# Designing a minibinder against Regulator of rDNA transcription protein 13

How can a small helical protein grip a surface that mixes aromatic and aliphatic side chains with charges and exposed backbone? It has to cover the nonpolar patches without stranding polar groups away from water. That is the problem posed by this site, built of strands and loops, on Regulator of rDNA transcription protein 13 from Saccharomyces cerevisiae.

Target sequence: MKCLYILSGHTDRIYSTIYDHERKRCISASMDTTIRIWDLENIRNNGECSYATNSASPCAKILGAMYTLRGHRALVGLLGLSDKFLVSASVDGSIRCWDANTYFLKHFFDHTQLNTITALHVSDEVLVSGSEGLLNIYDLNSGLLVRSDTLSGADNVWNVSFKDNTLVAAVERDKRNLLEILDFS

Starting binder, 93 residues: NDDDSGLSLPQRRHYRALAVGNLFFLRNEARKLKAEVGVVSEEERREAEELEREYNRVAKKYEDNPDSVTDEEVKKVKRLAKKLIKRFRKKRQ

Every structure here is modelled, and every verdict on binding is a prediction drawn from that model rather than a measurement. Edits always apply to the binder, and target residues are marked as such.

## Trial 1

Problem: In the binder's first helix, A17 rests on target Y15 and G21 grazes target V91. What does A17V/G21S do?

Solution: Predicted binding is reduced, and the starting design stays. The model cannot place the binder reliably, so there are no contacts to explain why these modest enlargements cost anything.

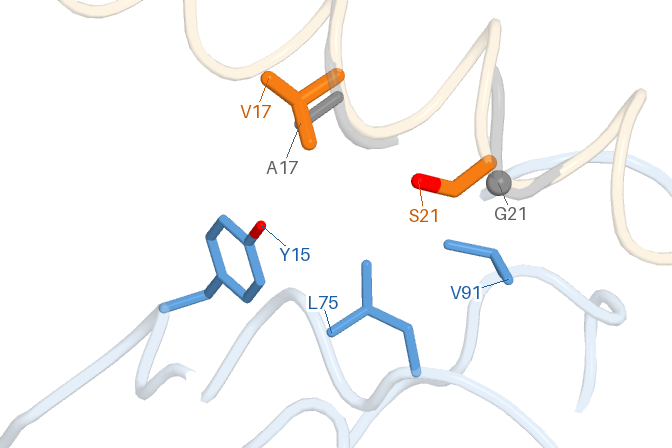
A17V/G21S near target Y15, L75 and V91, with old side chains gray, new ones orange and target residues blue. The close-ups each come from a single predicted structure, whose polar contacts are dashed; some don't hold up in repeat predictions, and the text doesn't count them.

## Trial 2

Problem: Binder H14 lies against target Y15 and hydrogen-bonds to the backbone of target Y15 and G77. The binder's own Y15 contacts target T118 and W158, bonding to the latter's backbone. How does H14F/Y15F fare?

Solution: It comes out ahead in the prediction, and both edits carry forward. Those hydrogen bonds vanish, but F14 nestles against target Y15 and L78, while F15 still meets target T118 and W158. Nonpolar rings may be cheaper to bury here, though neither edit is tested alone. Binder K32 also ends up near target R73, a like charge.

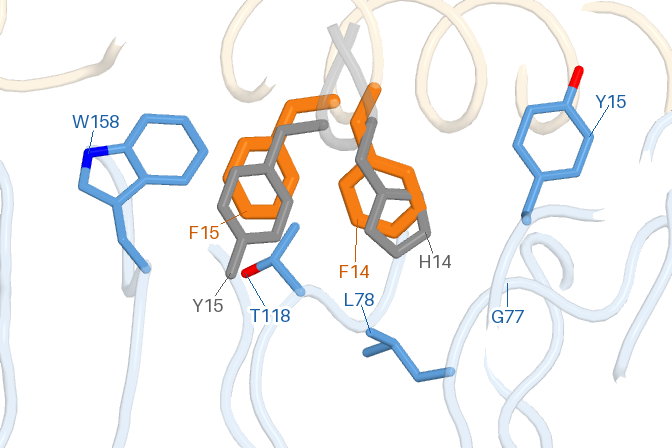
H14F/Y15F among target Y15, G77, L78, T118 and W158.

## Trial 3

Problem: Binder S5 makes a backbone hydrogen bond with target N177, K78 forms a salt bridge with target E132, and I85 leans on target L114. What follows from S5H/K78L/I85E?

Solution: Computed binding goes down sharply, and the edits are dropped. No dependable bound arrangement emerges. Removing a charge pair and putting a carboxylate beside a leucine are both plausible causes.

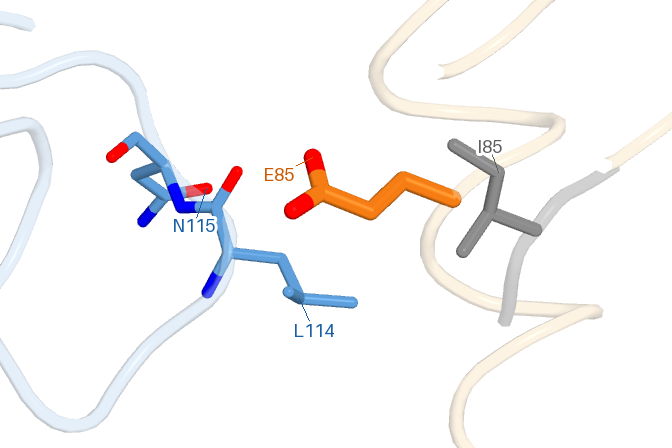
I85E with target L114 and N115, the old binder overlaid on the new pose.

## Trial 4

Problem: G21Y/N22L/K78I alters the glycine beside target V91 and the lysine paired with target E132. It also replaces N22, which touches target T116 and hydrogen-bonds to the backbone of target V91 and L114. Where does it rank?

Solution: Far lower than the best design so far, with the binder's placement uncertain. The new aliphatic side chains cannot supply the old polar bonds, and tyrosine may crowd position 21.

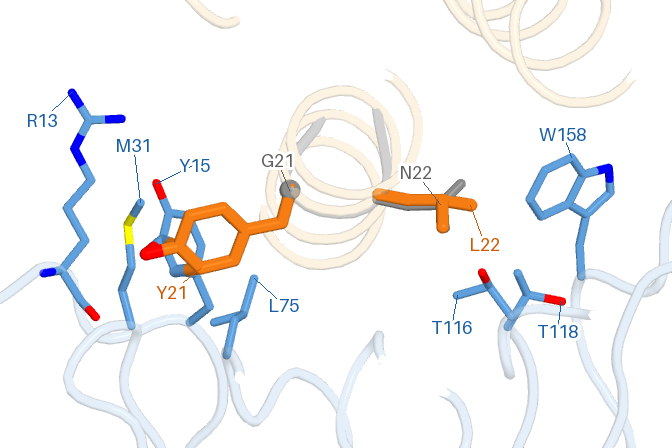
N22L and G21Y with target residues including M31, L75 and T116, the old binder overlaid on the new pose.

## Trial 5

Problem: Binder G6 brushes target N177, F15 sits on target T118 and W158, and F25 lies against target D92. What is the effect of G6Y/F15V/F25R?

Solution: Predicted binding is greatly reduced, so nothing is kept. The model finds no convincing complex. Losing two aromatic rings from the first helix probably removes much of its contact surface.

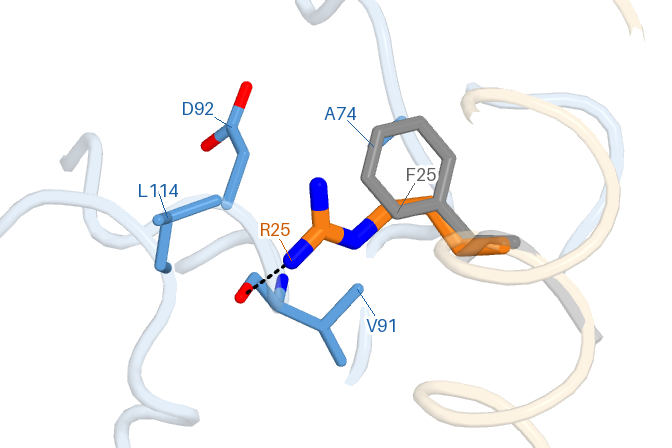
F25R with target A74, V91, D92 and L114, the old binder overlaid on the new pose.

## Trial 6

Problem: Binder F14 meets target Y15 and L78, F15 meets target T118 and W158, and A17 meets target Y15. How does F14K/F15Y/A17V compare?

Solution: It falls slightly behind in the prediction and is set aside. K14 hydrogen-bonds to the backbone of target Y15, the restored tyrosine bonds to that of target W158, and V17 keeps alanine's partner. The added bonds seem not quite to repay the lost ring packing at position 14.

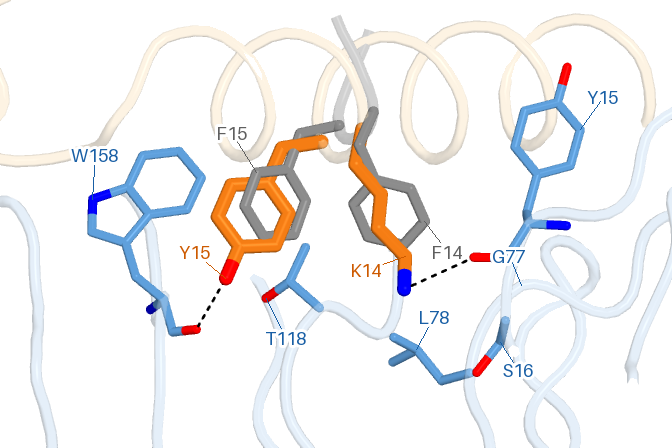
F14K and F15Y near target Y15, L78, T118 and W158.

## Trial 7

Problem: Binder G21 just reaches target V91, K32 lies near the similarly charged target R73, and R45 has no lasting target partner. What does G21H/K32E/R45E bring?

Solution: Computed binding goes down, and the best design so far stands. H21 contacts target M31, L75 and V91, while neither glutamate engages the target steadily. Histidine may be too bulky, and binder D71 now approaches target E172, another acid.

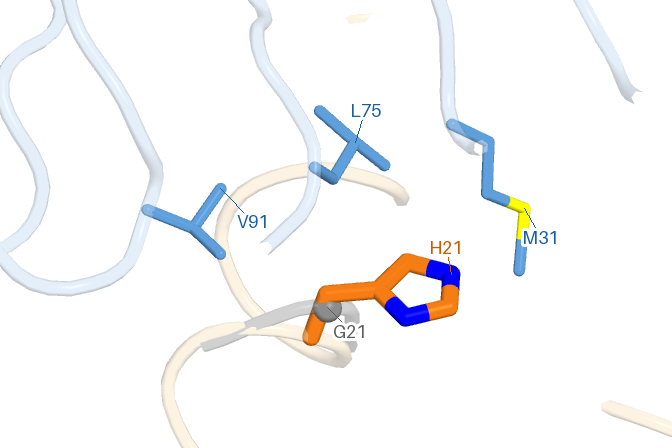
G21H beside target M31, L75 and V91.

## Trial 8

Problem: Binder A19 makes no regular contact, N22 bonds to the backbone of target V91 and L114, and K32 neighbours target R73. How does A19D/N22M/K32Q rank?

Solution: It ranks lower and is discarded. D19 skims target T116, Q32 finds no partner, and M22 lies against target V91, N115 and T116. Binder L7 and A17 lose their aromatic target partners. Methionine packing may be a poor substitute for asparagine's hydrogen bonds.

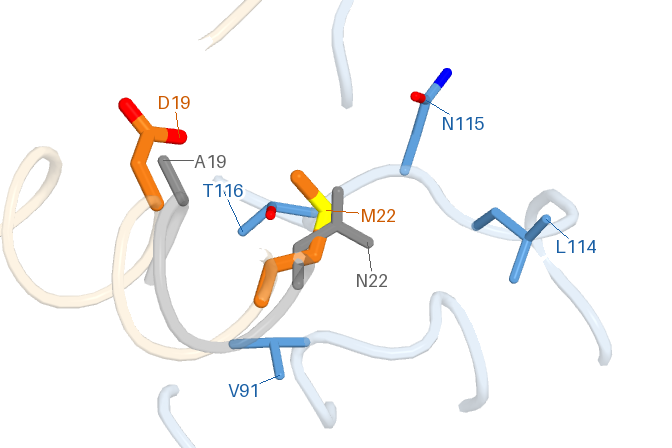
N22M and A19D near target V91, L114, N115 and T116.

## Trial 9

Problem: Binder G21 has only a glancing contact with target V91, and F24 and A30 have no persistent target contact. What happens with G21S/F24E/A30V?

Solution: Predicted binding is improved, making this the best design so far. S21 fits against target L75 and V91, while E24 and V30 stay off the interface. Serine plausibly fills a small gap, but it also features in trial 1, so the surrounding sequence or its companion edits may matter.

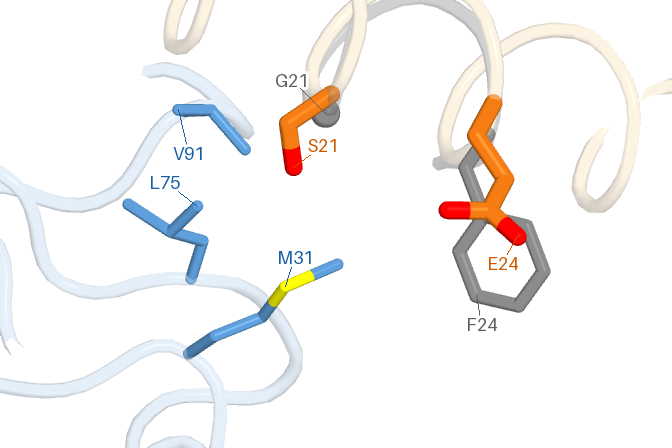
G21S and F24E with target M31, L75 and V91.

## Trial 10

Problem: Binder L7 rests on target W158, A17 rests on target Y15, and K32 sits close to target R73. What does L7M/A17V/K32E do?

Solution: Computed binding goes up, and all three edits are kept. M7 and V17 retain the same partners, while E32 forms a salt bridge with target R73. Turning repulsion into attraction probably helps, although K32E makes no such bridge in trial 7, and the two packing edits may contribute.

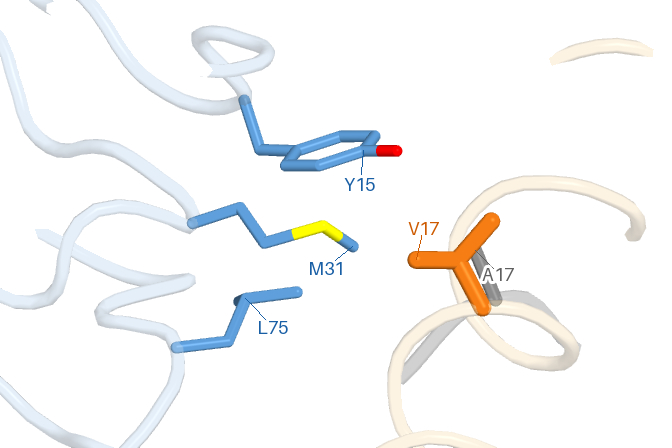
A17V near target Y15, M31 and L75.

## Trial 11

Problem: Binder F15 covers target T118 and W158, S21 touches target L75 and V91, and R89 grazes target L114. How does F15L/S21Y/R89I fare?

Solution: It comes out far behind in the prediction and is dropped. L15 keeps the ring's partners, Y21 additionally reaches target M31, and I89 loses touch. Binder N22 gives up its backbone hydrogen bonds, suggesting that bulk at position 21 or the smaller residue at 15 shifts the helix.

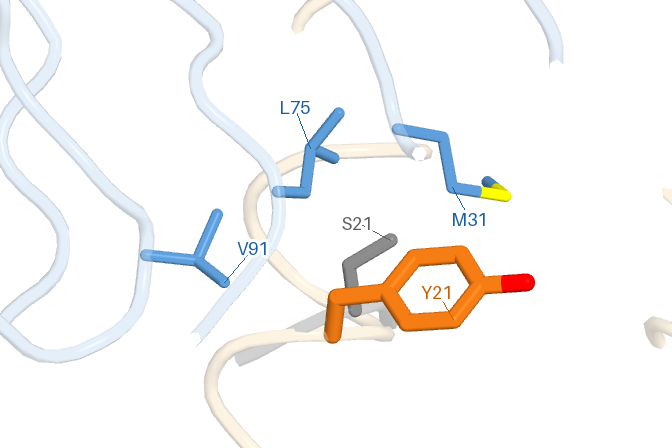
S21Y beside target M31, L75 and V91.

## Trial 12

Problem: Binder S5 now only brushes target N177, while A48 and R87 lack stable target contacts. What comes of S5D/A48L/R87K?

Solution: Predicted binding is essentially unchanged, and the edits are not adopted. D5 settles against target N177, and the other two remain unengaged. These positions appear peripheral.

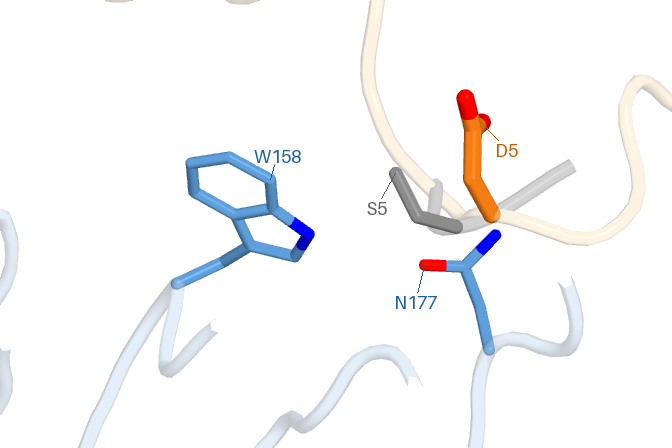
S5D near target W158 and N177.

## Trial 13

Problem: Binder K82 lies along target L114 and hydrogen-bonds to target N115. D4 and R89 lightly touch target N177 and L114, respectively. Where does D4T/K82S/R89Y rank?

Solution: Lower, leaving the best design so far in place. Y89 gains a hydrogen bond to target Q113, but T4 is free, S82 hardly reaches target L114, and binder E32 loses its salt bridge. Serine is probably too short to replace both lysine's hydrocarbon stem and its polar tip.

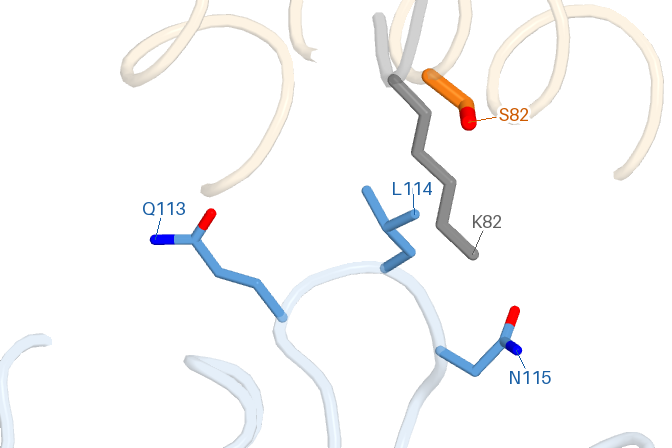
K82S with target Q113, L114 and N115.

## Trial 14

Problem: Binder F15 presses on target T118 and W158, and L18 on target V91 and T116. What is the result of F15L/L18G?

Solution: Computed binding goes down steeply, and neither edit stays. L15 contacts only target T118, G18 makes a backbone hydrogen bond with target T116, and binder F14 parts from target Y15. The pair likely hollows out the nonpolar core of the interface, and glycine may also loosen the helix.

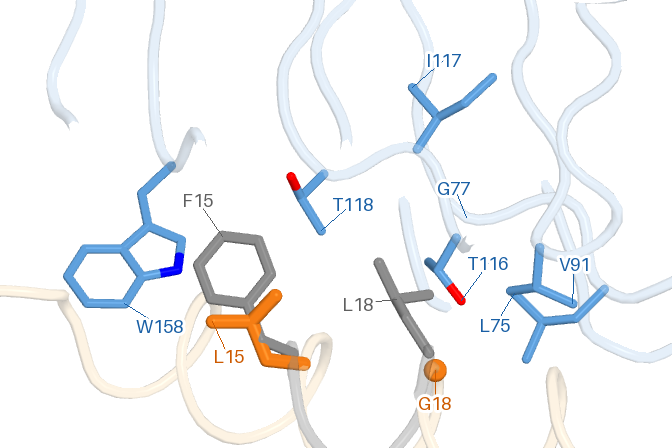
F15L/L18G among target V91, T116, T118 and W158.

## Trial 15

Problem: Binder S5 skims target N177, L18 contacts target V91 and T116, and S21 contacts target L75 and V91. How does S5Q/L18M/S21I compare?

Solution: The variant ranks much lower and is not kept. Q5 has no steady partner, M18 adds target T118, and I21 adds target M31, while binder M7 leaves target W158 and F25 leaves target A74. Larger or differently shaped side chains in mid-helix may unseat their neighbours.

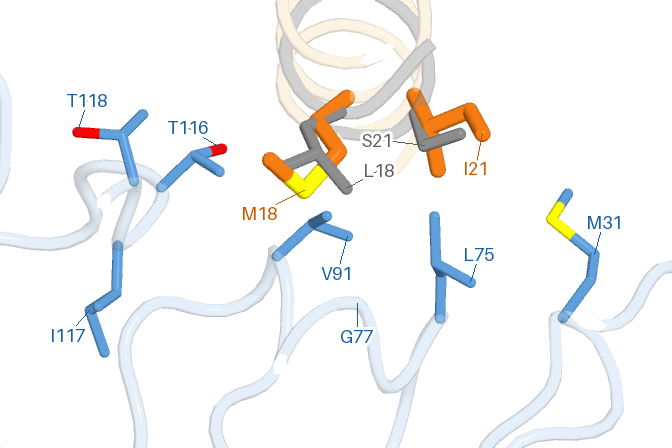
L18M and S21I near target M31, L75, V91, T116 and T118.

## Trial 16

Problem: Binder V17 leans on target Y15, and E63 has no consistent target contact. What does V17A/E63L do?

Solution: Predicted binding is reduced, so both edits are dropped. A17 still touches target Y15 and L63 remains unengaged, but binder F25 loses target R73 and A74, and E29 loses a salt bridge to target R73. Valine may help seat the helix in this sequence, though E63L could also be responsible.

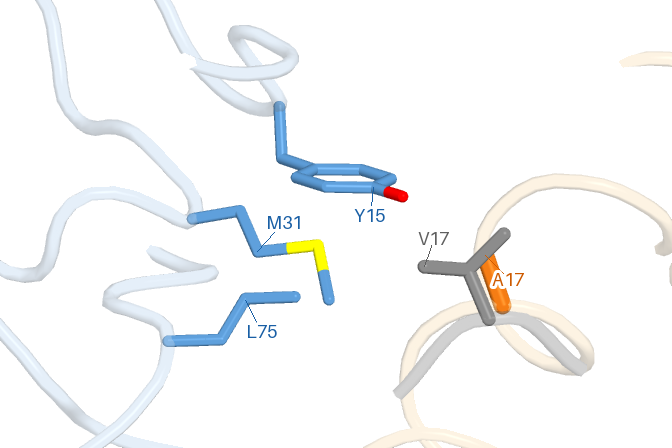
V17A beside target Y15, M31 and L75.

## What this target wants

The overall best is the design from trial 10, carrying L7M/H14F/Y15F/A17V/G21S/F24E/A30V/K32E. It comes out far ahead of the start in the prediction, with a moderately confident modelled interface.

Final sequence: NDDDSGMSLPQRRFFRVLAVSNLEFLRNEVRELKAEVGVVSEEERREAEELEREYNRVAKKYEDNPDSVTDEEVKKVKRLAKKLIKRFRKKRQ

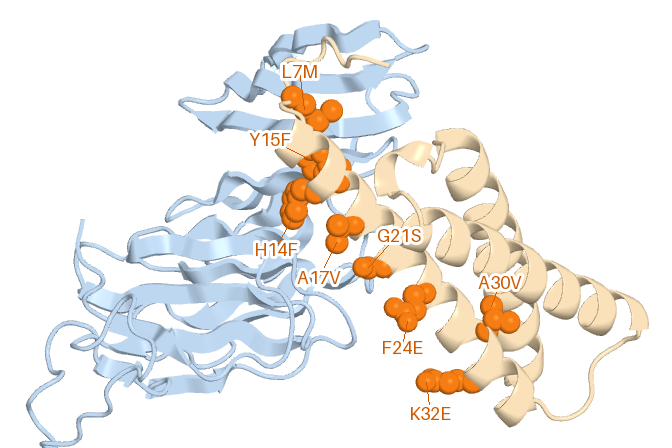
The whole final complex, with the target pale blue, the binder pale orange and side chains that differ from the start as orange spheres.

The predictions favor a largely nonpolar face on the first helix: F14 against target Y15 and L78, F15 against target T118 and W158, L18 against target V91 and T116, and F25 against target R73, A74 and D92. Binder M7 also covers target W158, while L26 and I85 meet target L114. Compact V17 and S21 suit the final sequence, although together they rank lower on the starting one.

Around this face, the predictions favor matched polar groups: N22 bonding to target backbone, E29 and E32 pairing with target R73, K78 pairing with target E132, and K82 reaching target N115.

Because the edits come in groups, individual effects remain inferences. Still, the predictions argue against bulk at position 21, shrinking positions 15 or 18, replacing N22 or K78 with nonpolar residues, shortening K82, and placing charges at 25 or 85.